# Editing a nanobody against glutamine amidotransferase Rv2859c

The target is glutamine amidotransferase Rv2859c from Peptoniphilus. The site is largely helical, with hydrophobic side chains among charged ones and loops at its edges.

Target sequence: MKPIIGISVNSLRDISQNDVGQIGVEGQDWQLIAADYIRAVERNGGIPILIPNIKTIEDMRTVLDKIDGLLLSGGHDVNPRTYNERNSGKAGKFDNLRDHEEIFMTEYALEKDIPFLGICRGLQILNVTLGGSIHQDLPSAGFPAHSMSNSLRNEPSHELKVLEDTPLFDIFKREEIWTNSYHHQGINELGKGLKKAALSEEGLVEAVYLDDKKFALAVQWHPEMMYDDKEMNMIFEKFIDACK

Starting nanobody: EVQLLESGGGLVQPGGSLRLSCAASGRSLSDYALGWFRQAPGKGREFVATIRWYAITTYYGDSVKGRFTISRDNSKNTAYLQMNSLRAEDTAVYYCAADEYFFDDFNDEEGWEYWGQGTQVTVSS

Every structure and outcome here is computed, with no assay behind it. Numbering runs sequentially along each chain and follows no antibody scheme.

Initially, the binder's CDR1 forms salt bridges with target E58 and R61, CDR2 lies over target I103, F104 and E107, and CDR3 reaches from target K55 to R81. Each candidate edits the binder and is compared with the parent sequence, the best design so far.

## Y54->E

Computed against the parent sequence, Y54->E is negative for binding and is dropped. This CDR2 tyrosine packs against target F104, E107, Y108 and E111. The variant cannot be placed reliably, but trading an aromatic ring for a negative charge near target glutamates plausibly costs packing and adds repulsion.

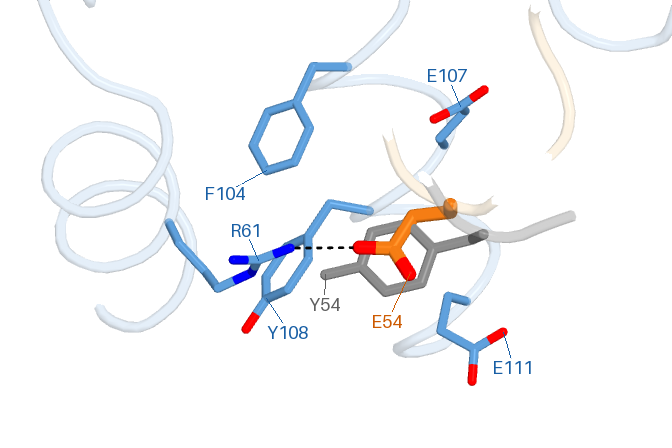
Y54->E beside target R61, F104, E107, Y108 and E111, with the old side chain gray, the new one orange and target residues blue. Only one of the repeated predictions is pictured each time, with dashes for its possible hydrogen bonds; the text follows the consensus of the predictions, so the two can differ.

## D31->W/Y101->F/F102->L/D104->M

For predicted binding, these edits are very harmful and are discarded. In the parent, binder D31 pairs with target R61, while CDR3's Y101, F102 and D104 hydrogen-bond to target K55, H100 and N79, respectively. Losing polar partners may matter, but with no dependable structure for the variant, no edit can be singled out.

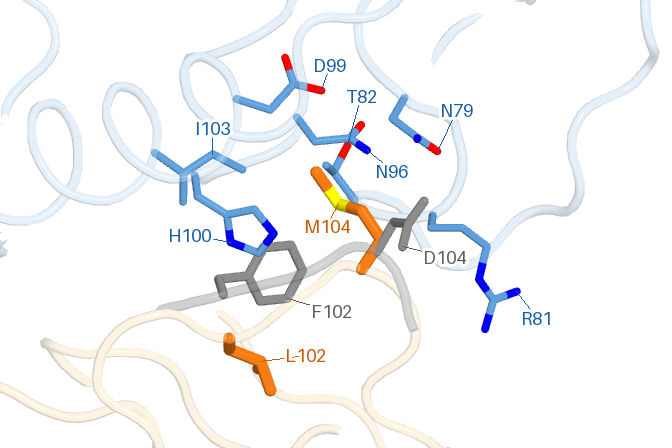
D104->M and F102->L with target N79, R81, T82, N96, D99, H100 and I103.

## F103->L

What is modeled here is F103->L, and it appears to enhance binding, so it is carried forward. The CDR3 phenylalanine has no consistent partner, whereas leucine rests against target L97 and H100, perhaps because it fits more easily. Binder N107 also gains a hydrogen bond to target N84, although binder R27 loses its salt bridge to target E58.

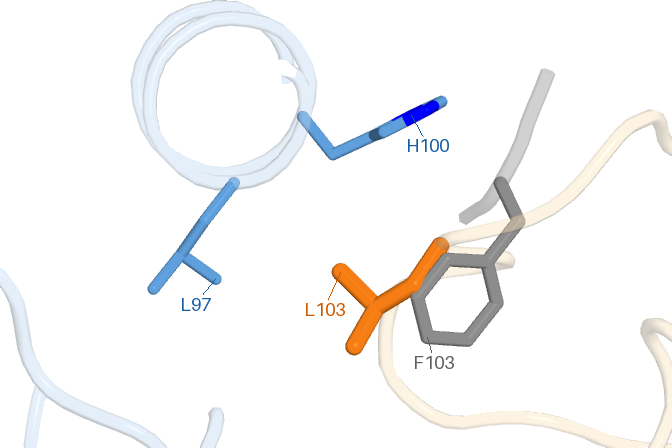
F103->L with target L97 and H100.

## Y32->L/T57->L/E100->A/Y101->E

Predicted binding after these edits is better than the parent's, and all are kept. In CDR1, the new L32 grazes target I57. In CDR2, L57 trades a hydrogen bond to the target T129 backbone for hydrophobic packing on target I103. In CDR3, A100 bonds backbone to backbone with target I57, and E101 lies against target K55, a suitable neighbor for an acid. The whole binder shifts, so the credit stays with the group.

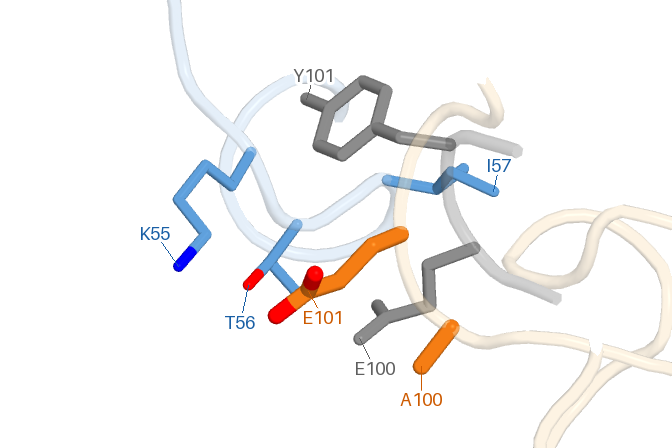
Y101->E and E100->A with target K55, T56 and I57, the old binder laid onto the new pose.

## S30->I/R52->M/L57->E/L103->T

This variant's modeled grip is looser than before, and the parent stays. Binder M52 only brushes target H100, giving up arginine's hydrogen bond to that backbone and its packing on target I103. Binder E57 bonds to target H100 but brings charge against hydrophobic I103. Binder I30 and T103 touch lightly, like their predecessors, making the CDR2 edits the likelier cause.

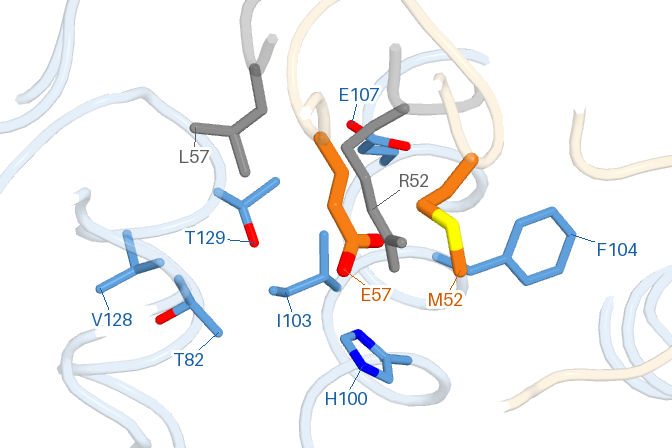
L57->E and R52->M with target T82, H100, I103, F104, E107, V128 and T129.

## A55->V/Y59->H

Against the target, this form is predicted to perform far worse than the parent and is set aside. Binder H59 hydrogen-bonds to target N84, but loses tyrosine's packing and backbone bond at target T82, perhaps for lack of reach. Binder position 55 has no stable contact either way, so any effect of valine may come through CDR2's shape.

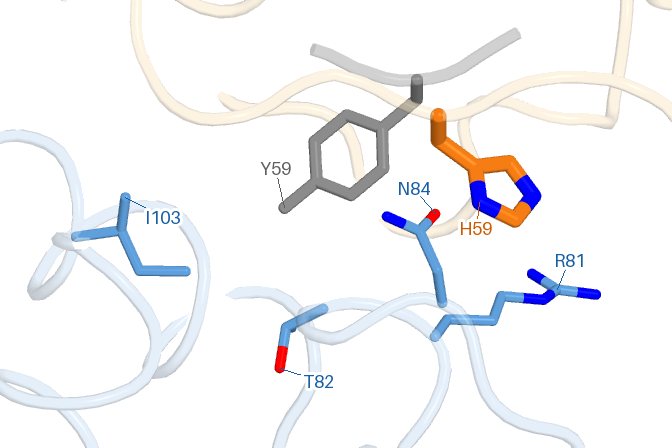
Y59->H with target R81, T82, N84 and I103.

## R52->D

Computed against the parent, R52->D is strongly negative for binding and is dropped. The long CDR2 arginine lies along target H100 and I103 and bonds to the H100 backbone. The variant's placement is uncertain, but aspartate probably cannot reach as far, and it reverses the charge near target E107.

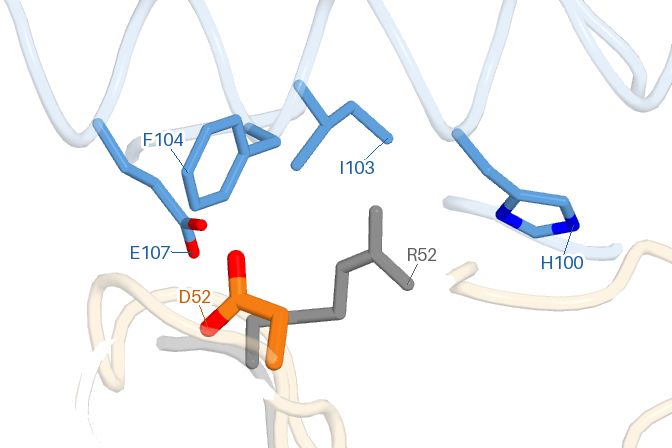
R52->D laid onto the earlier design's pose, with target H100, I103, F104 and E107.

## D31->N/L57->I

For predicted binding, this pair is harmful and is not kept. Binder N31 removes a like-charge encounter with target E58, but reduces the salt bridge with target R61 to a hydrogen bond. The binder's new isoleucine packs on target T129 instead of I103. Either exchange could account for the loss.

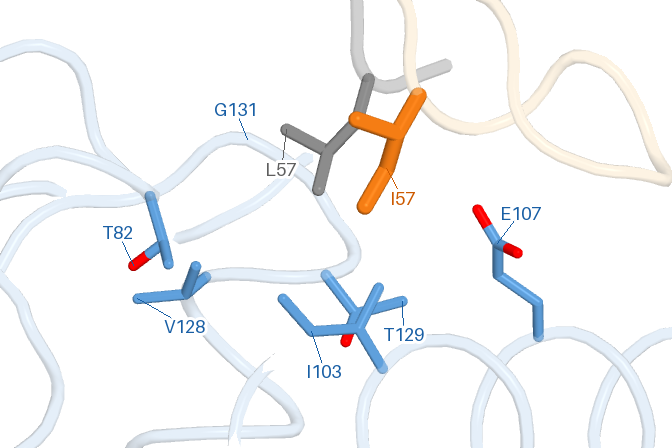
L57->I with target T82, I103, E107, V128, T129 and G131.

## D31->N/A55->I

Modeled together, these edits appear to impair binding severely, so the parent stands. Binder N31 again gives up the salt bridge to target R61, and binder I55 finds no lasting partner. The contacts do not explain why the drop exceeds the previous candidate's. As with valine, a branched side chain at 55 may strain CDR2.

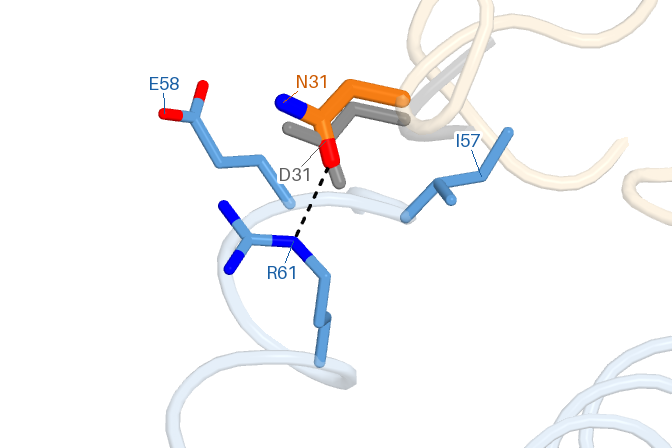
D31->N with target I57, E58 and R61.

## L57->H/N107->Q

Predicted binding after these edits is worse than the parent's, and both are discarded. Binder H57 leaves target I103 for V128. In CDR3, Q107 gains a hydrogen bond to target R81, but binder D104 loses one to target N96. The new bond apparently does not offset the losses.

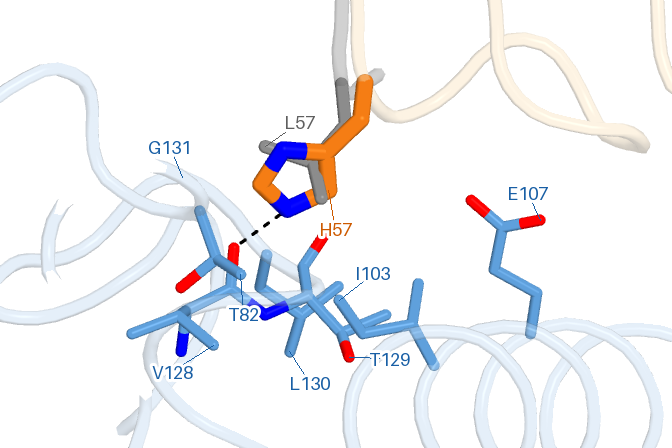
L57->H with target T82, I103, E107, V128, T129, L130 and G131.

## A55->G/E113->Q

This variant's modeled grip is tighter than before, and it becomes the parent. Binder G55 just reaches target E107, while CDR3 position 113 remains without a consistent contact. Binder W53 regains packing on target I103, and binder Y54 gains a backbone hydrogen bond to target E107. Glycine may let CDR2 settle closer, though removing the charge at 113 could also contribute.

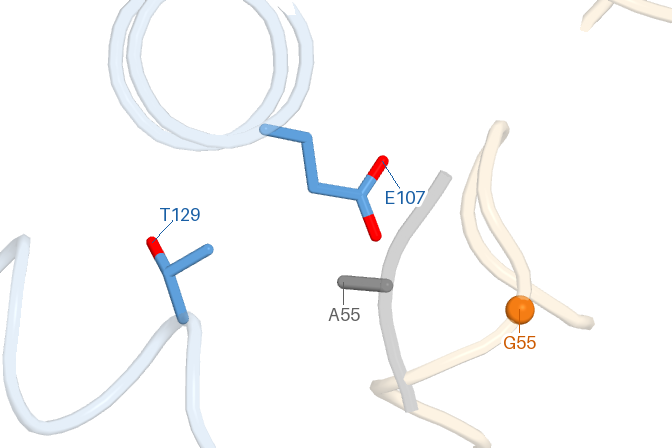
A55->G with target E107 and T129.

## W53->P/A100->E

Against the target, this form is predicted to perform far worse than the parent and is dropped. Binder W53 spans target I57, I103 and F104 and bonds through its backbone to E107. Proline, small and lacking a backbone NH, keeps only the F104 contact. Binder E100 preserves the backbone bond to target I57, so the lost tryptophan is the likelier explanation.

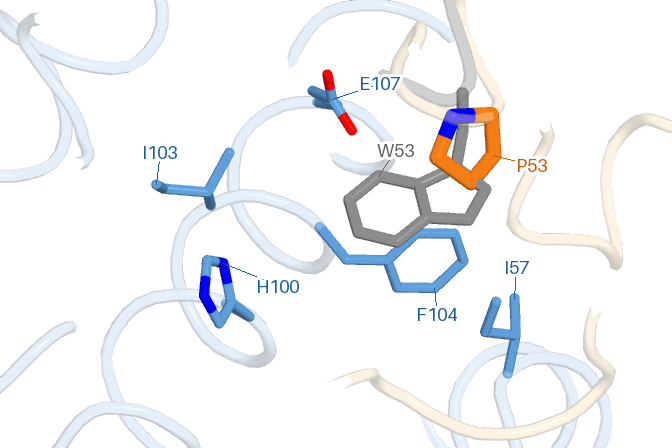
W53->P with target I57, H100, I103, F104 and E107.

## D31->F/D104->I

Computed against the parent, this pair is strongly negative for binding and is not kept. Binder F31 packs on target E58 and R61 but cannot form a salt bridge. Binder I104 packs on target N96 and L97 but loses the hydrogen bond to N96. Hydrophobic contact seems a poor substitute for polar pairing at one or both positions.

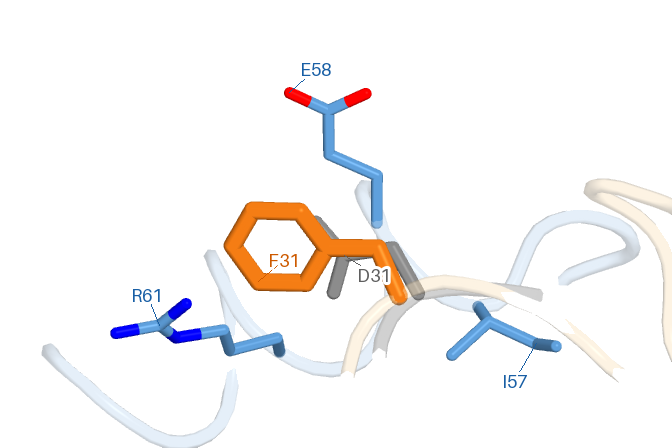
D31->F with target I57, E58 and R61.

## A33->I/Y54->G

For predicted binding, these edits are harmful, and the parent stays. In CDR1, I33 presses more fully on target I57 than alanine does. Binder G54 keeps the backbone bond to target E107 but loses the ring's packing on E107, Y108 and E111. Neighboring W53 also slips off target I103, suggesting a less well seated CDR2.

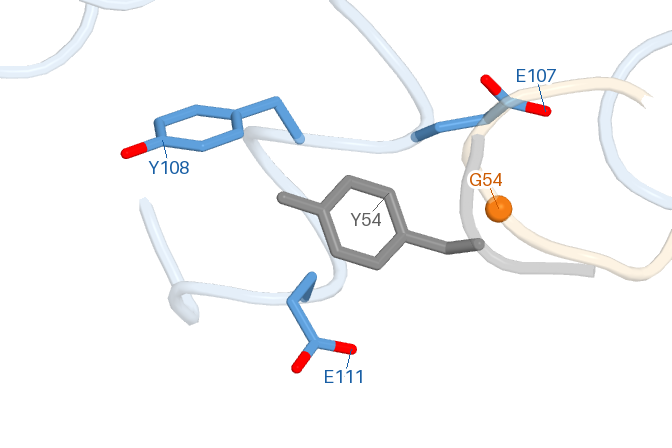
Y54->G with target E107, Y108 and E111.

## L103->K/N107->S

Modeled together, these edits appear to enhance binding and are carried forward. Binder K103, like leucine, only skims target L97 and H100. Binder S107 turns a faint contact with target R81 into a hydrogen bond, and binder F106 now packs on that arginine. Glutamine makes such a bond in an earlier, weaker candidate, so the bond alone may not explain the gain.

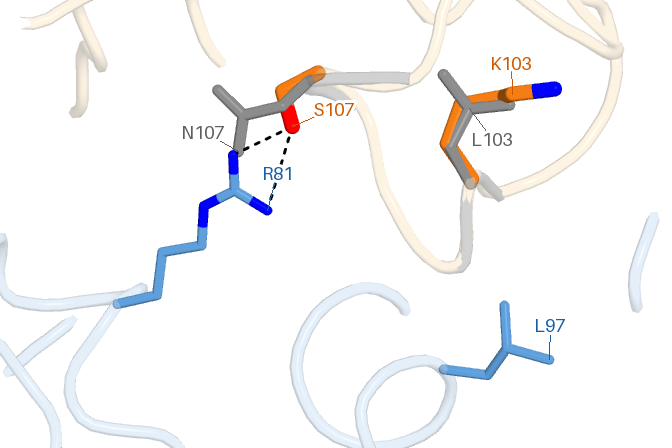
L103->K and N107->S with target R81 and L97.

## Y54->G

Predicted binding after Y54->G is worse than the parent's, and the edit is dropped. The backbone bond to target E107 again survives while packing on E107, Y108 and E111 disappears, and binder W53 loses contact with target I57. Made alone, this edit points to the tyrosine side chain itself as important.

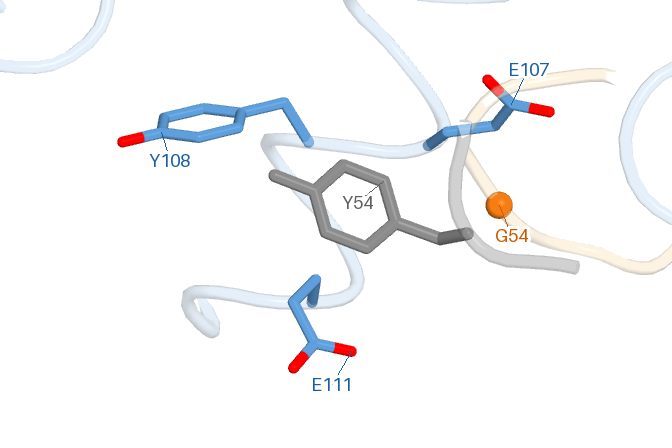
Y54->G with target E107, Y108 and E111.

## A33->I/F106->M

This variant's modeled grip is much looser than before, and it is discarded. Binder I33 touches target I57 as lightly as alanine does. Binder M106 retains target H100 but leaves R81, and binder D104 loses its bond to target N96. A flat ring may suit arginine better than methionine does, though the edits are not separated.

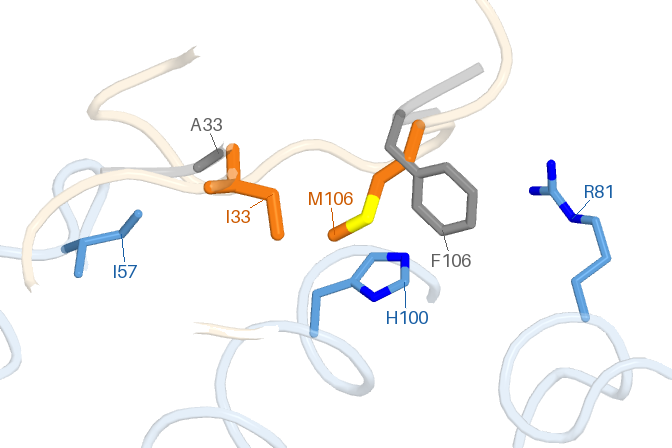
F106->M and A33->I with target I57, R81 and H100.

## The final design

The best design is the candidate that adds L103->K/N107->S. Relative to the start it carries Y32->L/A55->G/T57->L/E100->A/Y101->E/F103->K/N107->S/E113->Q. Its predicted binding is far better, and its interface is modeled with confidence.

Final sequence: EVQLLESGGGLVQPGGSLRLSCAASGRSLSDLALGWFRQAPGKGREFVATIRWYGILTYYGDSVKGRFTISRDNSKNTAYLQMNSLRAEDTAVYYCAADAEFKDDFSDEEGWQYWGQGTQVTVSS

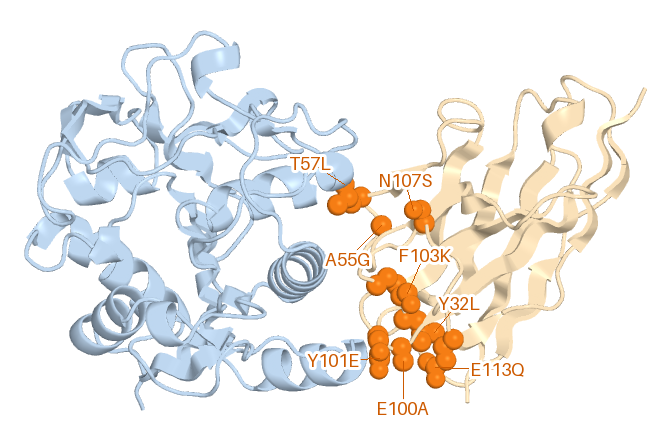
The whole final complex, with the target pale blue, the binder pale orange and side chains that differ from the start as orange spheres.

## What this target wants from a binder

The predictions favor large aromatics on the helical face: binder W53 over target I57, I103 and F104, and binder Y54 along target E107, Y108 and E111. Binder R52 and L57 flank these, both on target I103, while binder Y59 reaches target T82. In CDR3, F102 fills the space between target I54, M60, H100 and F104, and F106 lies against target R81.

Around this core they favor polar partners: acids at binder 31, 101 and 105 for target R61, K55 and R81, aspartate at binder 104 for target N96, and serine at binder 107 for target R81. The preferred designs also have small residues at binder 55 and 100, and leucine or lysine at 103.

The clearest things to avoid, each tested alone, are an acid at binder 52 or 54 and removal of the ring at 54. Grouped edits also argue, less directly, against proline at binder 53, branched residues at 55, and replacing D31, L57, Y59, D104 or F106.